Mutating a minibinder against an archaeal DUF4468 domain-containing protein

The target is a DUF4468 domain-containing protein from Archaea.

Target sequence: MKYAIVESKLKTNKTRSYLWNKINTPQKIVRIEEFKNAKIKKISENNFEVIAKDYHVLLTFIPKKGVNQVFIGVKNYPMTWFEIKGETNCTVVHSEYKRMDSGMSKENLKKEIEWVKNHFLEELEEIAK

Starting binder sequence: MLLTEEEVEEKLDKIEELLKTNPKEAVKQFLKLYSKNKNSDNFKVIRMLTLIGGFVYEAIKKYKIKV

Structure prediction before any mutation:
Amino acid sequence: MKYAIVESKLKTNKTRSYLWNKINTPQKIVRIEEFKNAKIKKISENNFEVIAKDYHVLLTFIPKKGVNQVFIGVKNYPMTWFEIKGETNCTVVHSEYKRMDSGMSKENLKKEIEWVKNHFLEELEEIAK
Amino acid sequence: MLLTEEEVEEKLDKIEELLKTNPKEAVKQFLKLYSKNKNSDNFKVIRMLTLIGGFVYEAIKKYKIKV
Repeated sequence: MKYAIVESKLKTNKTRSYLWNKINTPQKIVRIEEFKNAKIKKISENNFEVIAKDYHVLLTFIPKKGVNQVFIGVKNYPMTWFEIKGETNCTVVHSEYKRMDSGMSKENLKKEIEWVKNHFLEELEEIAK
Repeated sequence: MLLTEEEVEEKLDKIEELLKTNPKEAVKQFLKLYSKNKNSDNFKVIRMLTLIGGFVYEAIKKYKIKV
């Protein structure tokens, strides 16, 4: 694929069940991502559409395992996800597919990746709190 | 109907390119691949299906494709 994975990971002593409870509804995802003025529409049991001020997102919940987020109309990072690894001493992961052929300078791309990794880590710290 | 992770990726890459030239056919091929693989235990397969599924969703809306 023409996308690279940019991600942050956080090791925690929290259980899979605890971490899942922090991300297991579209309302919790809207809060974590800080989507402003979000309207949530249920498509099916584990699939939701979120229309917010700056984002149009399709959420897919994979029970107890993670959440996929498709950013409709966004070419540079069309998809992100959260993933829980382990049972009692988990690693929680936040990742994106990042388009690498955007024409951005190497220096600016490095700065953007660093910003993304720090932003993702802040979200993971909130989830594991 | 279990495809390997590599087989799914190859098919999805072809579908992504096909969306540029024949979106109706790309949607048809995606839905067939999705139906066979939607219950995979492989997170990479599910993530790749989800990524391409987003582009297919956009194509369905843009070209008013019946599914």

All structures and outcomes here are computed predictions, and none has been tested experimentally.

Problem 1. Each round mutates the template, the best design so far, which is initially the starting binder. Its F55, in helix 3, rests against target Y3 and P78. What does F55R do?

Solution. Predicted affinity decreases sharply, so the template stays. R55 hydrogen bonds to target Y3 but gives up the packing. Binder I46 gains contact with target I62, while binder E9 and E16 lose interactions with target M1, K2 and Y3. A charged side chain is probably a poor substitute for a ring lying against tyrosine and proline.

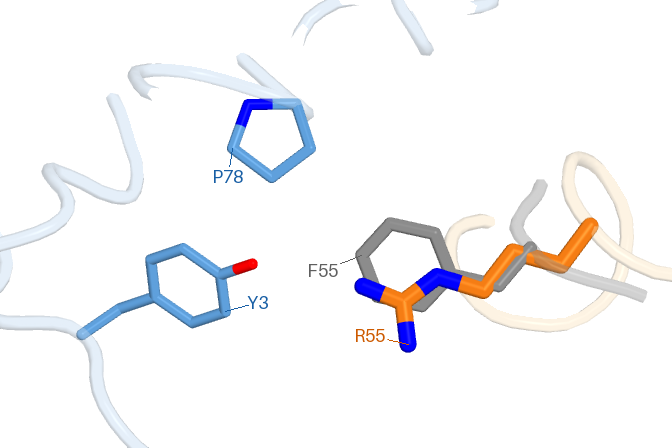
F55R beside target Y3 and P78, with the old side chain gray, the new one orange and target residues blue. Each close-up shows one of several predicted models, with close polar atoms joined by dashes; the text counts only contacts that most of the models share.

Problem 2. Binder D13, in helix 1, only grazes target M1. How does D13N fare?

Solution. The mutation is predicted to be neutral and is not kept. N13 grazes the same methionine, suggesting that the negative charge matters little when size and shape are preserved.

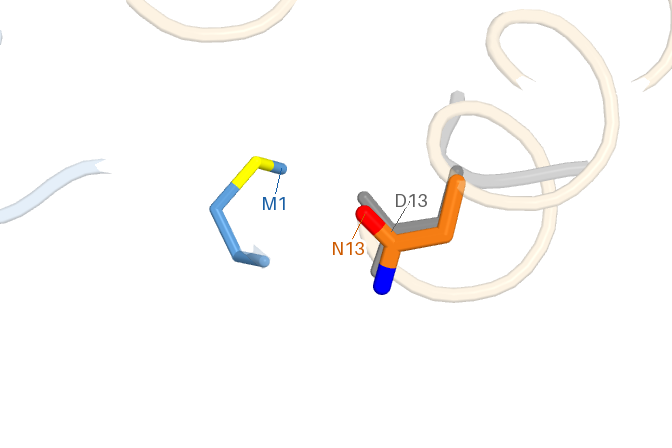
D13N beside target M1.

Problem 3. What if the same aspartate, at the edge of target M1, is changed by D13S?

Solution. This is predicted to weaken binding, and the template stands. S13 has no lasting contact with the target. Since asparagine is tolerated, shorter reach may matter more than lost charge, though so faint a contact explains little.

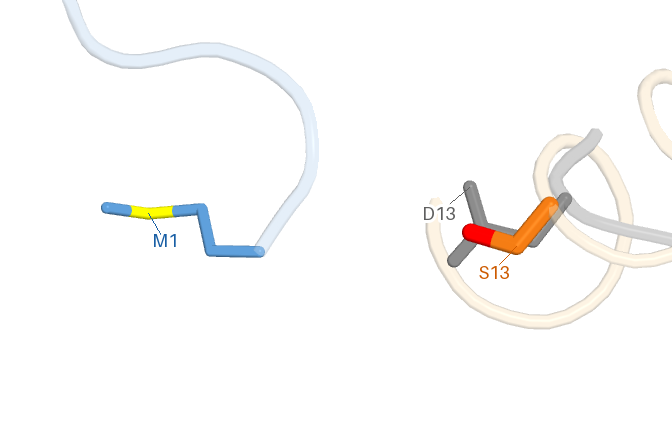
D13S beside target M1.

Problem 4. Binder E9, in helix 1, lies against target M1 and hydrogen bonds to its backbone, while binder F55 covers target Y3 and P78. What follows from E9K with F55T?

Solution. The variant is expected to be a much weaker binder and is dropped. It cannot be placed reliably on the target, so its contacts are unknown. The reversed charge, the missing aromatic ring or both could be responsible.

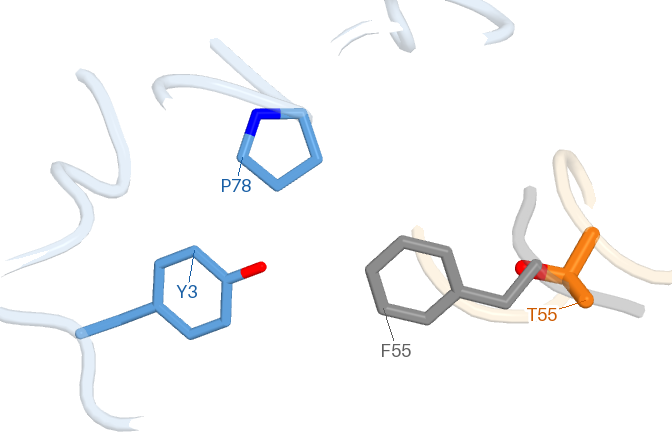
F55T with target Y3 and P78.

Problem 5. Binder E16, in helix 1, forms a salt bridge with target K2 and a hydrogen bond to target Y3. Binder L51, in helix 3, sits among target M1, Y3, P78, M79 and Y97. What do E16K and L51V do together?

Solution. They are predicted to impair binding severely and are discarded. No dependable binding arrangement emerges. Lysine would face another positive charge, and valine may be too short to fill the hydrophobic patch, but this round cannot separate the effects.

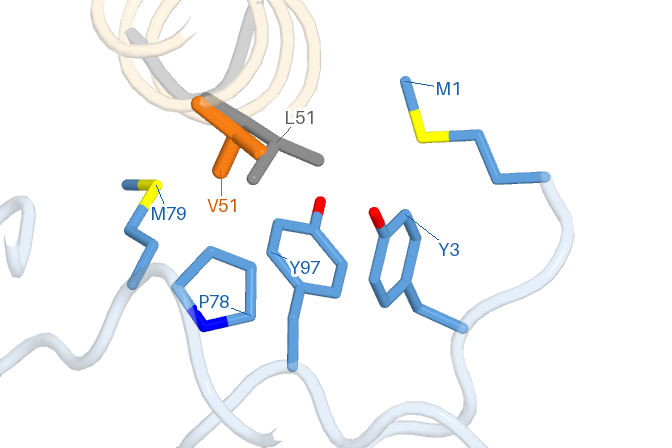
L51V laid onto the template's pose, among target M1, Y3, P78, M79 and Y97.

Problem 6. Binder D13 brushes target M1, and binder E16 engages target K2 and Y3. How does D13R with E16Q compare with the template?

Solution. The pair is predicted to be strongly deleterious and is not adopted. The binder's placement becomes uncertain. Removing two acids and adding a base plausibly makes helix 1 a poorer match for target K2, and arginine's bulk may also interfere.

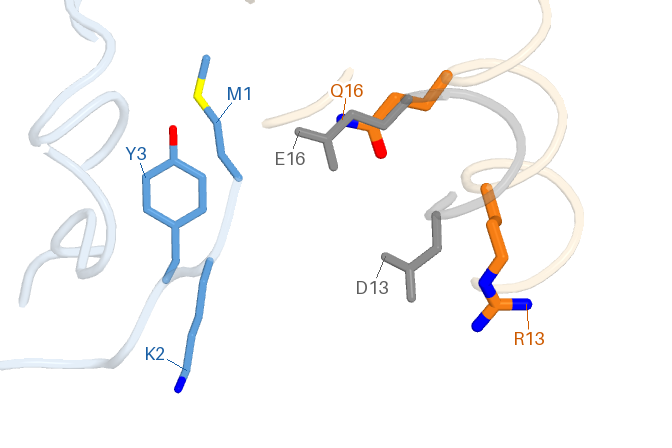
E16Q and D13R near target M1, K2 and Y3.

Problem 7. Binder R47, in helix 3, lies along target M79 and W81 and forms a salt bridge with target E83. What is the effect of R47A?

Solution. Predicted affinity decreases greatly, so arginine stays. The modelled complex is too uncertain to show new contacts. This single mutation suggests that the site needs what alanine lacks: a long side chain for packing, a positive tip, or both.

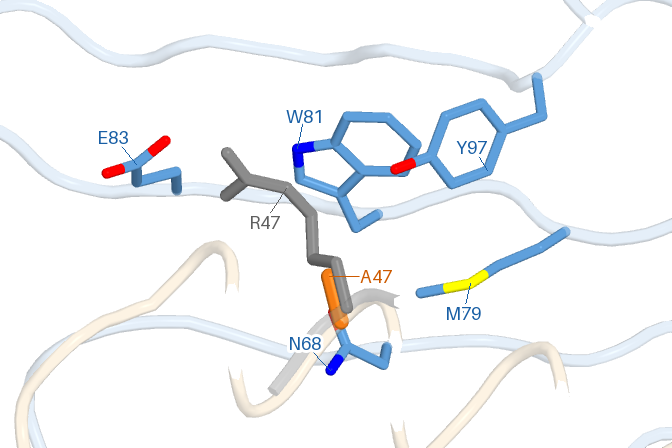
R47A with target N68, M79, W81, E83 and Y97.

Problem 8. Binder L51 nestles among target M1, Y3, P78, M79 and Y97. What happens with L51D?

Solution. The mutation is predicted to weaken binding drastically and is set aside. No reliable fit to the target remains. Aspartate probably sacrifices hydrophobic packing and pays a heavy cost to shed water among these largely nonpolar side chains.

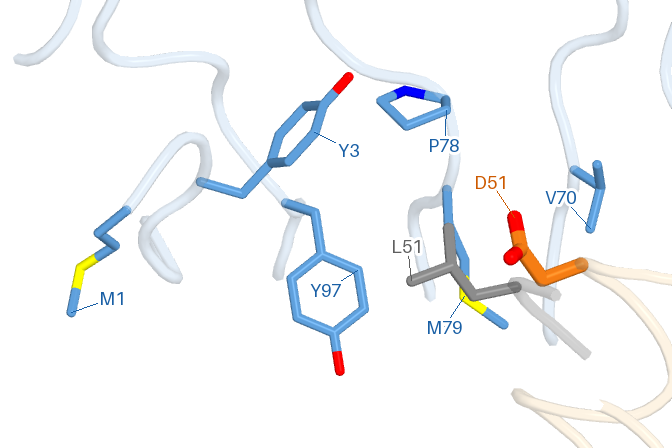
L51D among target M1, Y3, V70, P78, M79 and Y97.

Problem 9. E16W replaces the binder's partner for target K2 and Y3, and L51K replaces its leucine in the patch around target M79. What is the result?

Solution. A far weaker binder is expected, and the template is unchanged. How the variant would sit is unresolved. Tryptophan cannot form the salt bridge, and lysine would bring charge into the hydrophobic patch, so either may contribute.

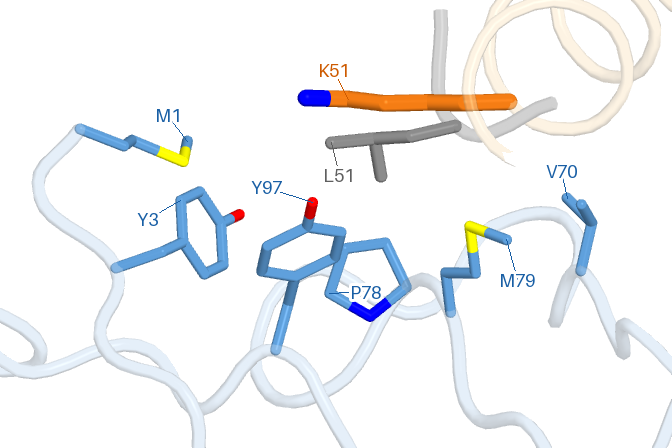
L51K among target M1, Y3, V70, P78, M79 and Y97.

Problem 10. Binder E17, in helix 1, makes no consistent target contact, and binder T50, in helix 3, touches target M79. What comes of E17D with T50N?

Solution. Predicted affinity increases greatly, and this variant becomes the template. N50 still touches target M79, now packs against target T60, and hydrogen bonds to target T60 and N68. Nearby, binder F43 meets target W81, binder I46 meets target I62, and binder R47 hydrogen bonds to target Y97.

An amide can both donate and accept hydrogen bonds, which suits these polar residues on the target's strands. D17 remains out of contact, so T50N is the likelier cause, although neither mutation is tested alone.

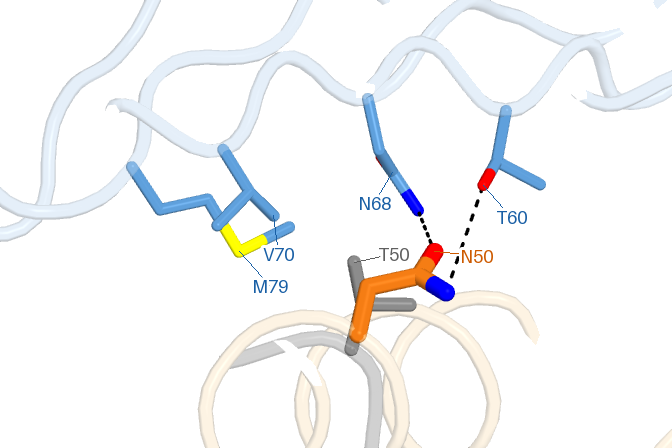
T50N with target T60, N68, V70 and M79.

Problem 11. In the new template, binder loop residue D41 lightly touches target K65. Does D41E change anything?

Solution. Predicted affinity is essentially unchanged, and D41 is retained. Glutamate makes the same glancing contact, so its extra length apparently adds nothing useful.

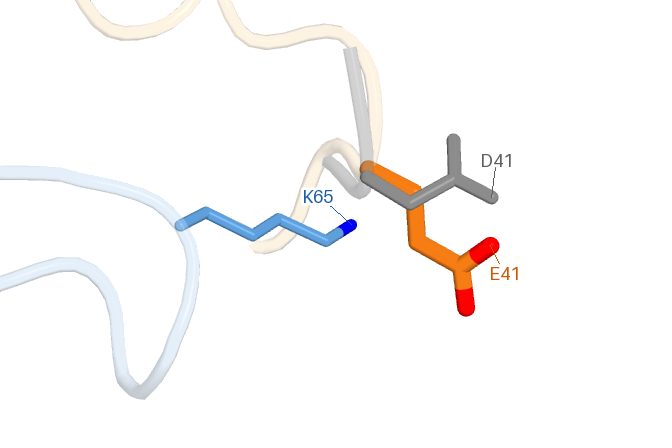
D41E beside target K65.

Problem 12. Binder E16 lies against target K2 in a salt bridge. Binder E58, in helix 3, rests on target I72 and hydrogen bonds to the backbone of target G73. How do E16N and E58K fare together?

Solution. They are predicted to impair binding and are not kept. N16 loses regular contact with the target, and K58 only skims target G73. Binder L51 also loses target Y3, and binder K20 is no longer near target K2. Lost polar interactions at either mutated site could explain the decline.

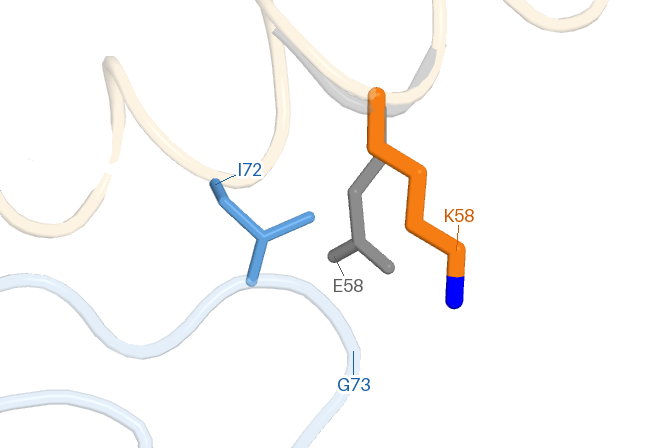
E58K with target I72 and G73.

Problem 13. In this template, binder E9 only brushes target M1, while binder L51 contacts target Y3, P78, M79 and Y97. What do E9R and L51E do?

Solution. The combination is predicted to be highly deleterious and is dropped. It yields no trustworthy bound structure. Charge in the hydrophobic patch is a likely cause, given L51D, but E9R may share the blame.

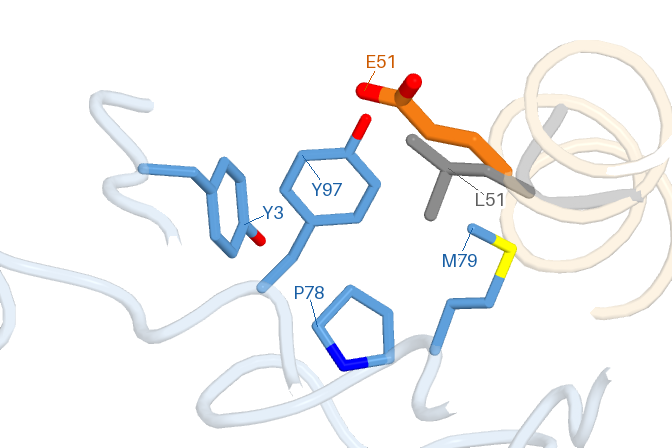
L51E among target Y3, P78, M79 and Y97.

Problem 14. Binder K20, in helix 1, sits near another positive charge, target K2. What does K20E do?

Solution. The reversal is predicted to be neutral, so K20 stays. E20 finds no stable partner, although binder R47 regains its salt bridge with target E83. The two lysines probably repel each other only weakly, perhaps because water screens them.

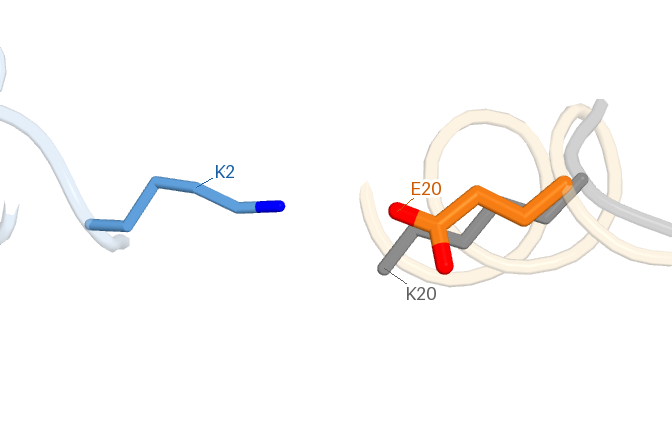
K20E beside target K2.

Problem 15. Binder F43, in helix 3, now lies against target I62, W81 and E83. What is the effect of F43V?

Solution. The mutation is predicted to strengthen binding and joins E17D and T50N in the template. V43 packs against target I62 and K65, and binder D41 gains a backbone hydrogen bond to target K65. Binder R47 trades its hydrogen bond to target Y97 for the salt bridge with target E83.

The smaller hydrophobic side chain may let this end of the helix settle more comfortably. The salt bridge alone is an unlikely explanation, because it also appears with K20E.

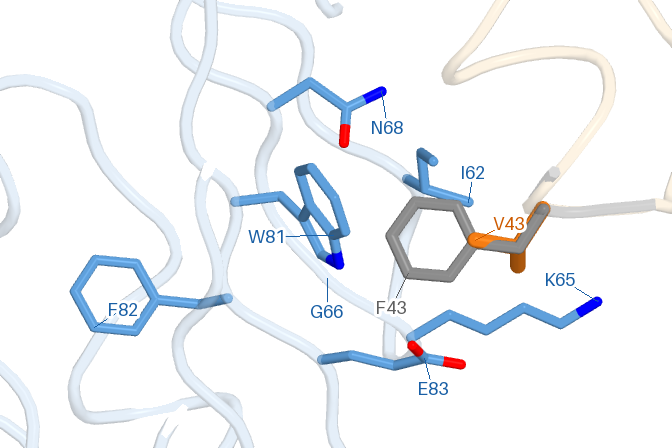
F43V with nearby target residues, including I62, K65, W81 and E83.

Problem 16. Binder I46, in helix 3, leans on target I62. How does I46D fare?

Solution. Predicted affinity decreases steeply, and isoleucine is retained. D46 makes only marginal contact with target N68. Binder V43 loses target I62 and K65, and binder D41 loses its backbone hydrogen bond. Replacing a hydrophobic contact with a charge seems to loosen this whole end of the interface.

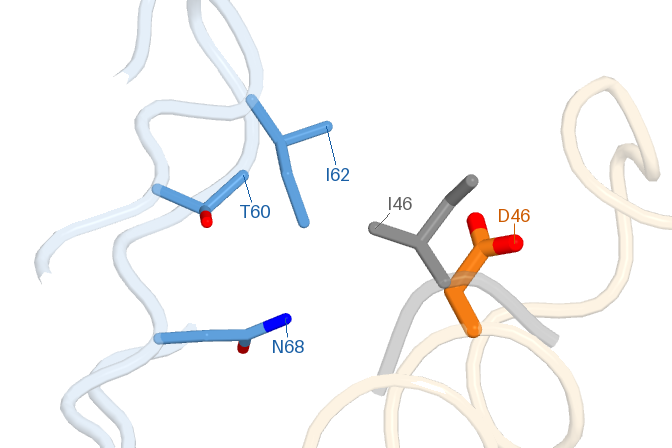
I46D with target T60, I62 and N68.

Problem 17. With the template's D41 now making a backbone hydrogen bond to target K65, what does D41E do?

Solution. It is again predicted to be neutral and is not adopted. The hydrogen bond gives way to a faint contact with the same lysine, suggesting that this bond contributes little.

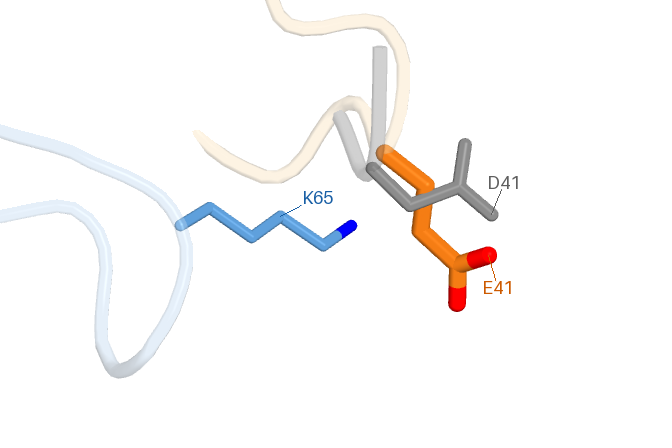
D41E next to target K65.

Problem 18. Binder D13 grazes target M1, and binder E58 contacts target I72 and hydrogen bonds to the backbone of target G73. What follows from D13M with E58L?

Solution. The variant is expected to be a weaker binder, so the template stands. M13 packs against target M1, but L58 scarcely reaches target I72 and G73. Binder D41 loses its hydrogen bond to target K65, and binder V43 loses its packing. Leucine cannot replace glutamate's hydrogen bond, which may outweigh the new methionine contact, though the mutations are not separated.

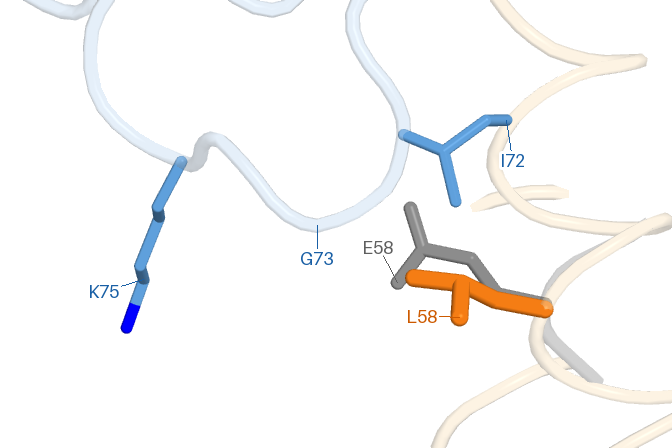
E58L with target I72, G73 and K75.

The best design overall carries E17D, F43V and T50N, which together are predicted to improve binding greatly over the start. Its interface is modelled with confidence.

Final binder sequence: MLLTEEEVEEKLDKIEDLLKTNPKEAVKQFLKLYSKNKNSDNVKVIRMLNLIGGFVYEAIKKYKIKV

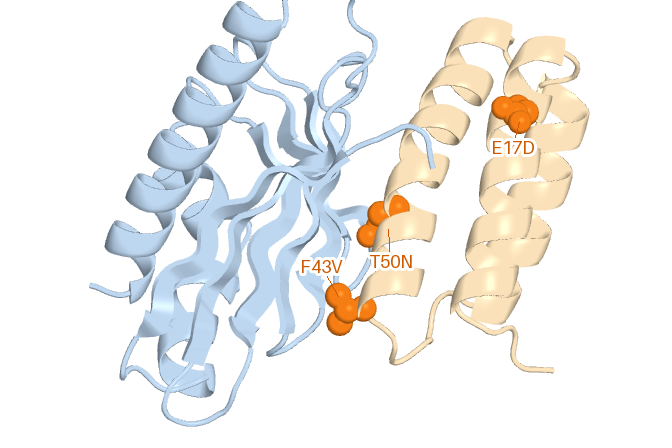
The final complex, with the target pale blue, the binder pale orange and side chains that differ from the start as orange spheres.

The predictions favor a binder whose helix 3 carries most of the interface. They favor leucine at binder position 51 and an aromatic ring at 55 for the patch around target Y3 and P78, and arginine at 47 for target M79, W81, E83 and Y97. Near target I62, they prefer isoleucine at binder position 46 and a compact hydrophobic residue such as valine at 43.

The favored design also has polar partners for polar groups: binder N50 for target T60 and N68, binder E16 for target K2 and Y3, and binder E58 for the backbone of target G73. Support for these three comes from paired mutations, and binder Y57, which hydrogen bonds to target E49, is untested. Binder positions 20 and 41 tolerate glutamate, and 13 tolerates asparagine but not serine. Above all, the predictions argue against putting charge at binder positions 46, 51 or 55, or cutting R47 back to alanine.